Questions and answers on a two-helix binder for an Ilyobacter Ap4A hydrolase

The binder covers a continuous patch on one face of the target, where a strongly acidic helix and loop give way to a greasy loop and then to the exposed side of some strands. The target is the asymmetrical bis(5'-nucleosyl)-tetraphosphatase from Ilyobacter, an enzyme that splits dinucleoside tetraphosphates such as Ap4A.

Target sequence: MIWEKSCGGIIFFSENGKDKFLVIKQLSGYYGFPKGHIEDNETEEETALREVYEEVGLKAVIIEGFRETLDYQINKNIMKEAVFFLMKSDEKNVILDKNEVLEYAWLDYKEAWQKITFEEEKEAFLRAYEYLKEVKNGR

Starting binder sequence: RRVRSAAEEPRRRRLGRLIDRLQDEQEFFNFLYEEGQISEDEYREIQQRLQEKLQEIQEELAQ

Computed backbone of the complex, before any changes:
């Protein structure tokens, strides 16, 4: 079994006391979060920030203390580990790389939960949301 | 005839990464189809979209 690693970001924007989360529609038509393969000499954080900037044009900031992984099978011989960080963006103006991303939306928690295609990404998103609530409540 | 500047190297590397990613996506959706998790119509639509993008990027790299 061969393992590959991707890193990405669950990104939120806060306005008027409400958090909206960035969900993208990939070329497959499936919905999820920006992520991509780790490159030589990159940390997981560097990979995640680079992929977010490349795919959606945001210079987000990683929220310390949140790191979630999920695993899924790509084919008979290959497993993928996807590492997600929670990220804050101070702007909502997205610039898509149309080579990878078809559409985007800023969604509240319930809308984003319903939109995300893969159950494993929904679970990571739930944990990110719970962590964000914990941080905002004082720690 | 084409002149490739030093500013083109990062862009070309990114396009190469994109090719690799799209090929991985093709393998993944082949697997899902073989496992009966997506319909033939969904599979064909996805694969056509991925193949069209792959060809576009490969043509860009050849320029």
């Amino acid at each position: 079994m061969i393992w590959e690693k991707s890193c990405g970001g669950i990104i939120f924007f806060s306005e008027n006391g409400k958090d909206k989360f960035l969900v993208i529609k990939q070329l497959s038509g499936y919905y999820g979060f920006p992520k991509g393969h780790i490159e030589d000499n990159e940390t997981e954080e560097e990979t995640a920030l680079r992929e977010v900037y490349e795919e959606v044009g945001l210079k987000a900031v990683i929220i310390e203390g949140f790191r979630e992984t999920l695993d899924y099978q790509i084919n008979k011989n290959i497993m993928k580990e996807a590492v997600f960080f929670l990220m804050k963006s101070d702007e909502k103006n997205v610039i898509l790389d149309k080579n990878e991303v078809l559409e985007y939306a800023w969604l509240d928690y319930k809308e984003a939960w319903q939109k995300i295609t893969f159950e494993e990404e929904k679970e990571a998103f739930l944990r990110a949301y719970e962590y964000l609530k914990e941080v905002k409540n004082g720690r | 005839r084409r002149v490739r500047s030093a500013a083109e190297e990062p862009r070309r590397r990114r396009l190469g990464r994109l090719i690799d990613r799209l090929q991985d996506e093709q393998e993944f959706f082949n697997f899902l189809y073989e496992e009966g998790q997506i319909s033939e119509d969904e599979y064909r639509e996805i694969q056509q979209r991925l193949q069209e993008k792959l060809q576009e990027i490969q043509e860009e790299l050849a320029q």

On the target, the acidic part holds E51, E54 and E55 on a helix, with D97 and E100 on a nearby loop. L27 and S28 form the greasy loop, next to Y30. The strands offer Y72, Q73, I74 and N75, with H37 and K80 close by. The binder is a pair of helices. Helix 1 sends arginines R14, R17 and R21 to the acidic part and phenylalanines F28, F29 and F31 to the strands and Y30. Helix 2 lays I46, R49, L50 and K53 along the L27 loop.

Structures and verdicts alike are computed: each judgement of binding comes from a model's prediction of the interface, not from an experiment. Each step tests one or more swaps on the parent, the best design so far. A swap predicted to improve it is kept; otherwise the parent stands.

For binding to the target, is the F29L+K53Q variant a predicted upgrade or a downgrade? In the parent, F29 on helix 1 lies against target S28 and Y30. K53, late in helix 2, rests on L27 and hydrogen-bonds to N99.

Result: A downgrade, and a large one, by prediction. The modelled complex is too unsettled to show where L29 or Q53 goes. Both swaps shorten a side chain, which may cost contact, but the pair can't be separated here. The parent stays.

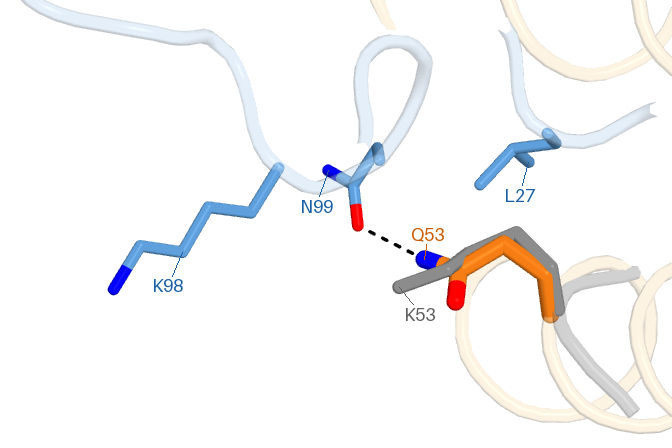
Close-up of K53Q, with the old side chain gray, the new one orange, and target residues L27, K98 and N99 blue. In every panel, a dashed line is a polar contact in that particular model; the text follows the consensus of the predictions, so the two can differ.

Is predicted binding gained or reduced with R21Y+F28Y? R21 forms salt bridges with target E51, E55 and E100. F28, one helix turn or so further on, sits among Y72, I74 and F118.

Result: Neither; the prediction is about unchanged. Y21 still leans on E100 but has no charge to pair with the acids, while Y28 keeps Y72 and I74 and loses F118. Tyrosine is still a large aromatic, which may be why position 28 copes. The parent stays.

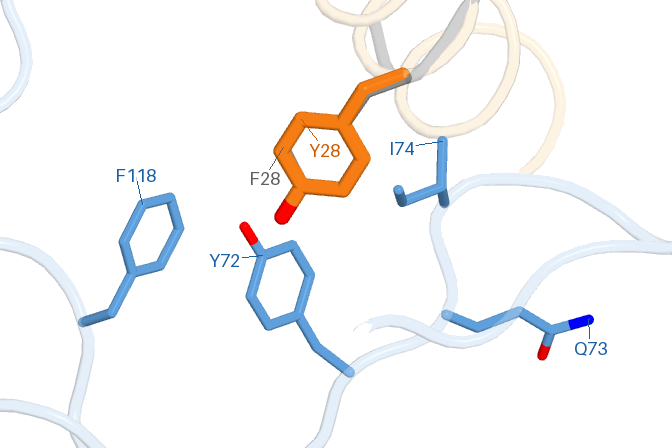
Close-up of F28Y, with target residues Y72, Q73, I74 and F118.

If you can, please tell me: with F31N, is the binder predicted to become less sticky toward the target? F31, near the end of helix 1, covers Q73, I74 and N75 on the strand side.

Result: No, about equally sticky. N31 makes only slight contact with Q73 and I74, yet binder D24 now reaches I74 and forms a salt bridge with K80. Those gains may offset the lost aromatic surface. The parent stays.

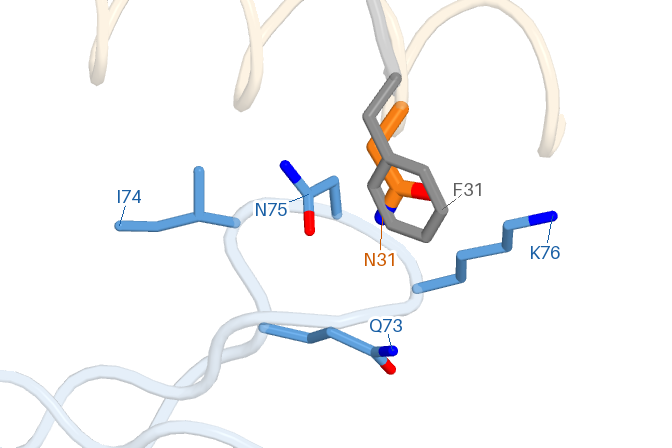
Close-up of F31N, with target residues Q73, I74, N75 and K76.

Is the E42Y variant predicted to bind more strongly than the parent? E42, early in helix 2, lies against target Y30 and hydrogen-bonds to it.

Result: No, weaker. Y42 still covers Y30, but its hydrogen bond now goes to the backbone of S28. Elsewhere, D24 gains a hydrogen bond to H37 and L18 loses N99. Giving up the bond to Y30 may matter, though the contacts don't settle it. The parent stays.

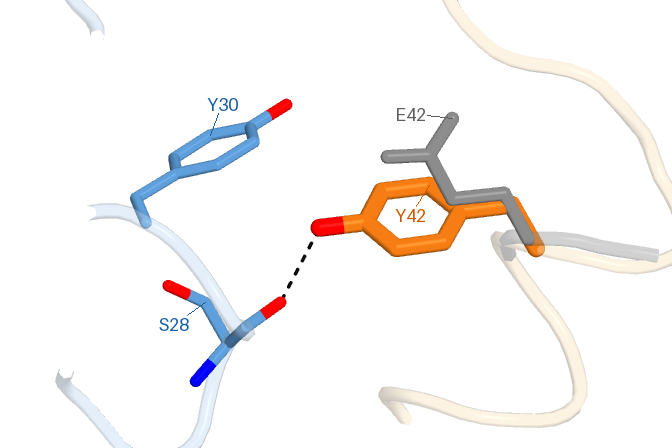
Close-up of E42Y, with target residues S28 and Y30.

For binding to the target, is F29L alone a predicted upgrade or a downgrade? The swap returns without K53Q, and F29 again starts out against S28 and Y30.

Result: A downgrade by prediction. L29 only grazes Y30 and leaves S28. Binder L32 picks up some contact with Y30, but E42 loses its hydrogen bond there. Leucine is smaller and not aromatic, so it probably fills this spot less well. The parent stays.

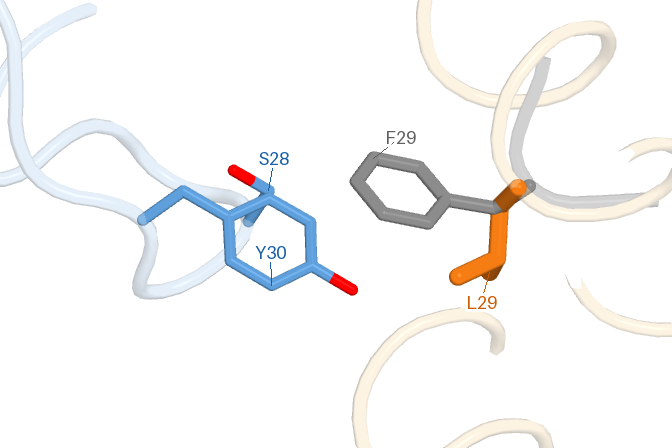
Close-up of F29L, with target residues S28 and Y30.

Is predicted binding gained or reduced with L50I? L50, in the middle of helix 2, rests on target L27.

Result: Reduced. I50 has no lasting contact with the target in the model. Isoleucine is as greasy as leucine but branches closer to the backbone, so it may not reach L27. The parent stays.

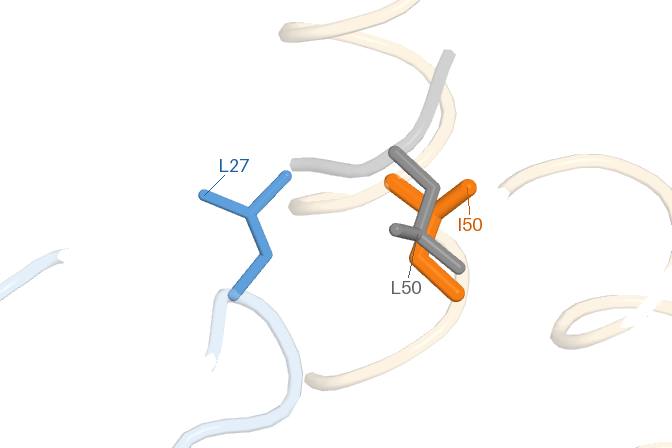
Close-up of L50I, with target residue L27.

With F31Y, is the binder predicted to become less sticky toward the target? F31 still covers Q73, I74 and N75, and this swap keeps the ring while adding a hydroxyl.

Result: No, about equally sticky. Y31 holds all three neighbours and adds a hydrogen bond to Q73. That extra bond brings no visible benefit in the prediction, perhaps because the ring already supplies most of what this spot offers. The parent stays.

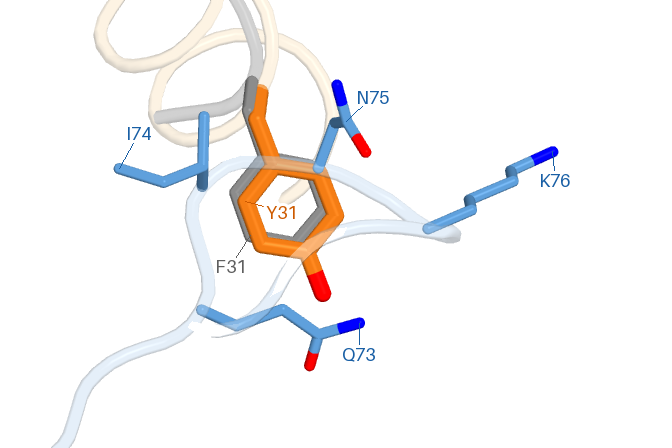
Close-up of F31Y, with target residues Q73, I74, N75 and K76.

Is the L18I variant predicted to be a stronger binder than the parent? L18 sits on helix 1 between the arginines and touches N99 and E100 on the target's acidic loop.

Result: Yes, stronger. I18 touches the same two residues, so the contacts don't explain the gain; a better fit of the branched side chain is only a guess. L18I is kept, and the design carrying it becomes the parent.

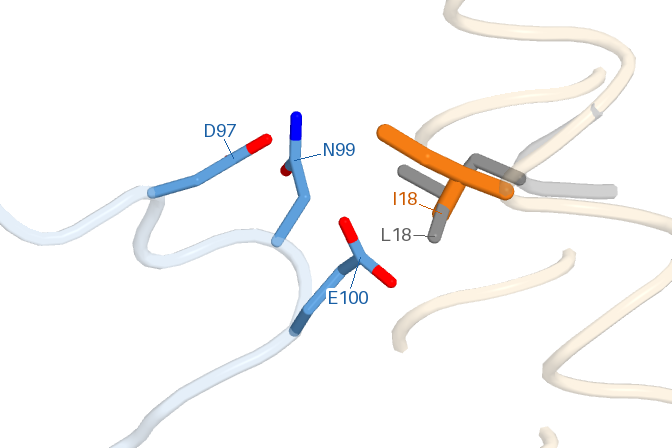
Close-up of L18I, with target residues D97, N99 and E100.

For binding to the target, is K53Y a predicted upgrade or a downgrade? In the new parent, K53 lies across L27 and N99.

Result: A downgrade, and a large one, by prediction. Y53 stays on L27 but leaves N99, and R49 loses its hydrogen bond to the backbone of L27. A bulky ring in place of a flexible, charged chain may disturb this crowded stretch. The parent stays.

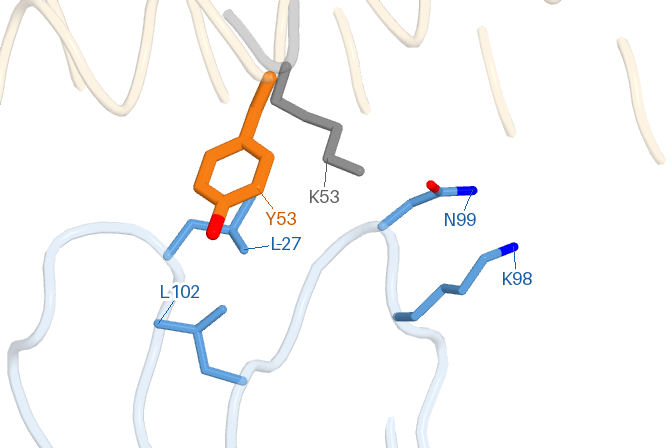
Close-up of K53Y, with target residues L27, K98, N99 and L102.

Is predicted binding gained or reduced with E27L+L50F? On helix 1, binder E27 hydrogen-bonds to N75. On helix 2, L50 rests on target L27.

Result: Gained. Binder L27 makes only light contact with I74, N75 and I78, while F50 covers both L27 and S28 of the target. The larger ring may account for that wider cover, but the swaps came together, so neither can claim the gain. Both are kept in the new parent.

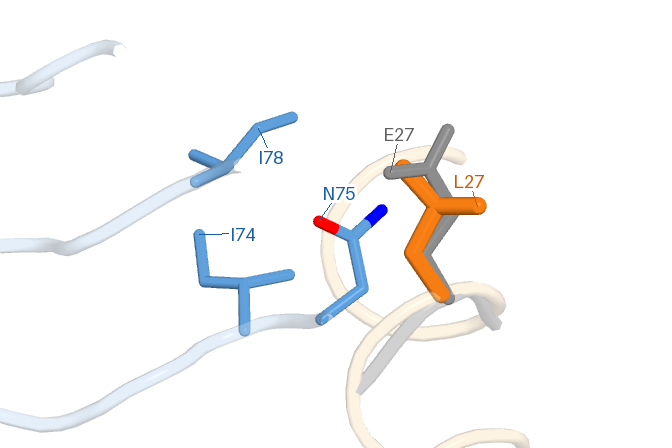
Close-up of E27L, with target residues I74, N75 and I78.

With F28L, is the binder predicted to become less sticky toward the target? F28 sits among Y72, I74 and F118.

Result: No, about equally sticky. L28 keeps Y72 and I74, and its backbone hydrogen-bonds to the backbone of I74. Binder L32 takes up contact with F118. A smaller greasy side chain seems to suffice when a neighbour fills in. The parent stays.

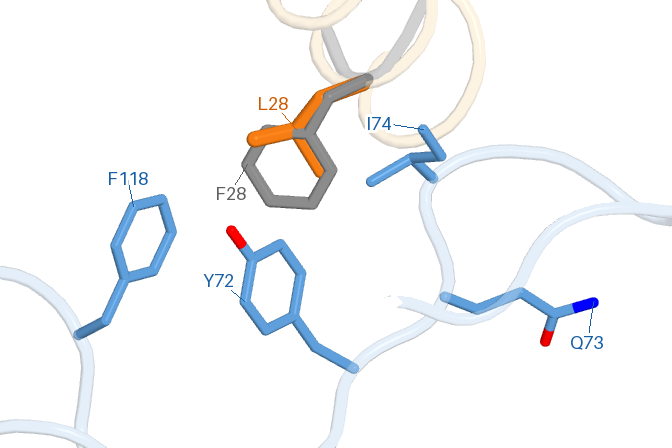
Close-up of F28L, with target residues Y72, Q73, I74 and F118.

Is F31N, tried now on the newer parent, predicted to bind more strongly? F31 still covers Q73, I74 and N75.

Result: No, about equivalent. N31 keeps only N75. As before, the loss of aromatic surface does not register in the prediction, and this time no new contact elsewhere explains why. The parent stays.

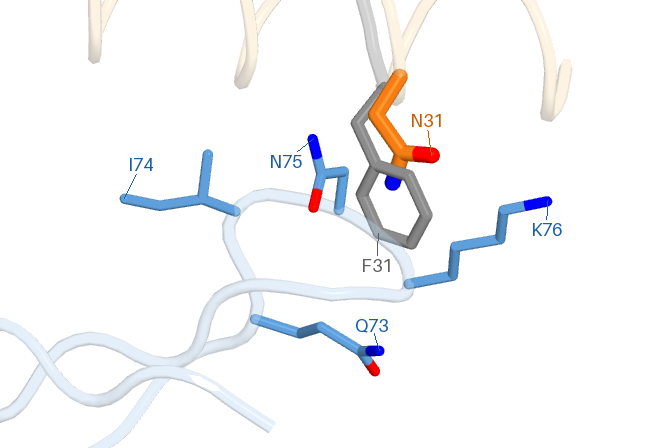
Close-up of F31N, with target residues Q73, I74, N75 and K76.

For binding to the target, is R14K+I57E a predicted upgrade or a downgrade? R14, at the start of the helix 1 contact area, lies on E54 and forms a salt bridge with D97. I57, near the end of helix 2, touches N99.

Result: A downgrade, and a large one, by prediction. K14 keeps the salt bridge but loses E54, and E57 still touches N99. The new negative charge near acidic D97 and E100 may hurt, though the two swaps can't be told apart. The parent stays.

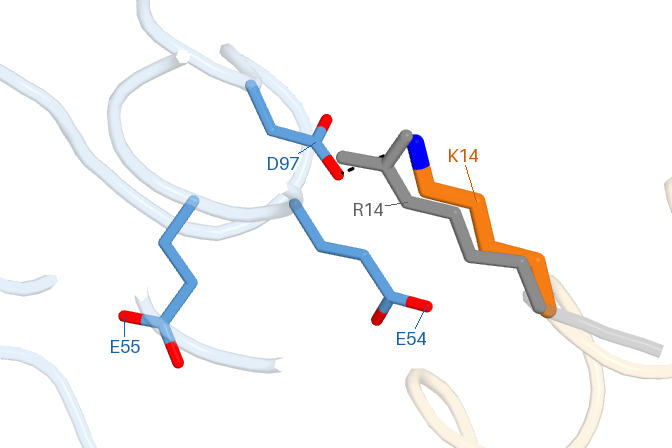
Close-up of R14K, with target residues E54, E55 and D97.

Is predicted binding gained or reduced with R49I? R49, on helix 2, hydrogen-bonds to the backbone of target L27 and S28.

Result: Neither; it is about unchanged. I49 makes only faint contact with L27, and I46 leaves S28. The contacts look poorer, yet the prediction holds, and they don't show why. The parent stays.

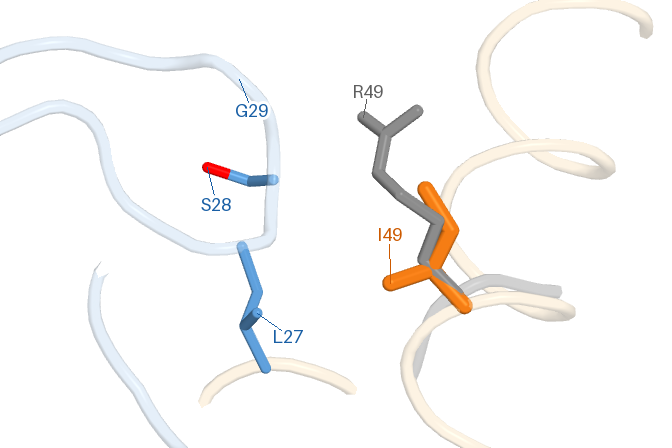
Close-up of R49I, with target residues L27, S28 and G29.

With D24F+F31K, is the binder predicted to become less sticky toward the target? D24, mid-helix 1, hydrogen-bonds to H37 and forms a salt bridge with K80, despite lying near the like-charged E4. F31 covers Q73, I74 and N75.

Result: Yes, far less sticky. F24 lies on E4 and I78, K31 hydrogen-bonds to the backbone of Q73, and binder L22 gains target L27. Losing the negative charge that paired with K80 is a likely cost, but the swaps are not separated. The parent stays.

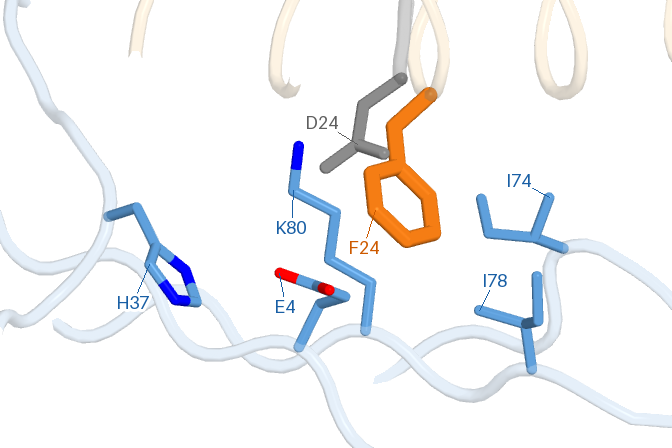
Close-up of D24F, with target residues E4, H37, I74, I78 and K80.

Is the I18F variant predicted to be a stronger binder than the parent? I18, kept from an earlier step, touches N99 and E100.

Result: No, weaker. F18 reaches D97 as well as N99 and E100, but K53 loses its hydrogen bond to N99. The larger ring may crowd that lysine. The parent stays.

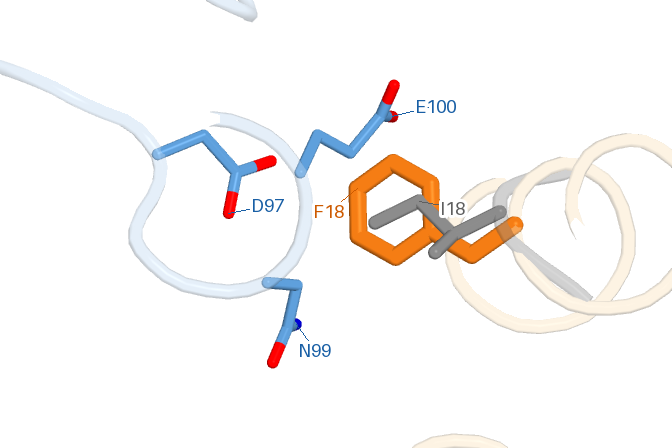
Close-up of I18F, with target residues D97, N99 and E100.

For binding to the target, is D24E a predicted upgrade or a downgrade? D24 again starts with its hydrogen bond to H37, its salt bridge to K80 and E4 close by.

Result: An upgrade by prediction. E24 keeps both bonds and also lies against I74 and K80. Binder L22 gains target L27, while R17 loses its salt bridge with E39. Glutamate has the same charge on a longer chain, which probably allows the added contact. D24E is kept.

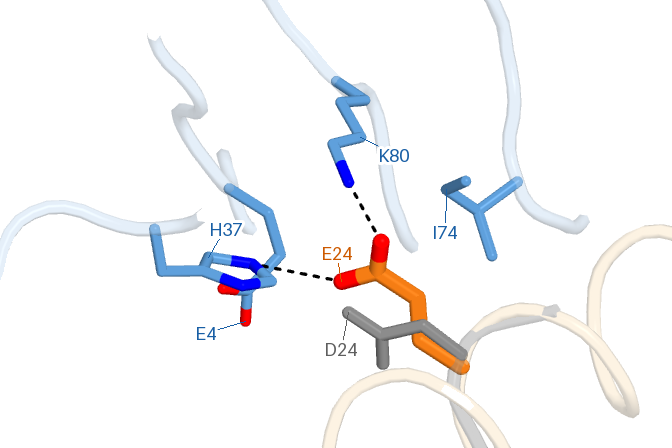
Close-up of D24E, with target residues E4, H37, I74 and K80.

The best design overall therefore carries L18I, D24E, E27L and L50F, and is predicted to bind far more strongly than the start, through a confidently modelled interface. Whether it truly binds is unknown.

Final binder sequence: RRVRSAAEEPRRRRLGRIIDRLQEEQLFFNFLYEEGQISEDEYREIQQRFQEKLQEIQEELAQ

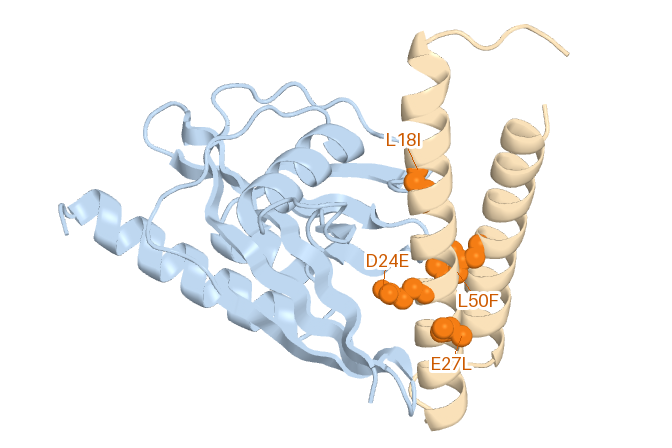
The whole final complex, with the target pale blue, the binder pale orange, and the side chains that differ from the start as orange spheres.

What does this target want from a binder? Around its L27 loop and Y30, the predictions favor greasy side chains with reach: phenylalanine at 29, where leucine is weaker, and leucine rather than isoleucine at 50. Phenylalanine at 50 belongs to a winning pair, so its own share is unproven. E42 is better left as glutamate than made tyrosine.

Near N99, the predictions favor isoleucine at 18 over leucine or phenylalanine, and lysine at 53. Tyrosine at 53 is much worse, and glutamine fails in company with F29L. Beside H37 and K80, position 24 suits a negative charge, with glutamate ahead of aspartate; phenylalanine there fails only alongside F31K.

The acidic part calls for positive charge, which R14, R17 and R21 supply in the final model. The evidence is indirect: R14K fails only together with I57E, and R21Y with F28Y changes little. Positions 28, 31 and 49 are forgiving, since several swaps there leave the prediction level. The things to avoid are small or poorly reaching side chains at 29 and 50, bulky rings at 18 and 53, and, more tentatively, new negative charge beside D97 and E100.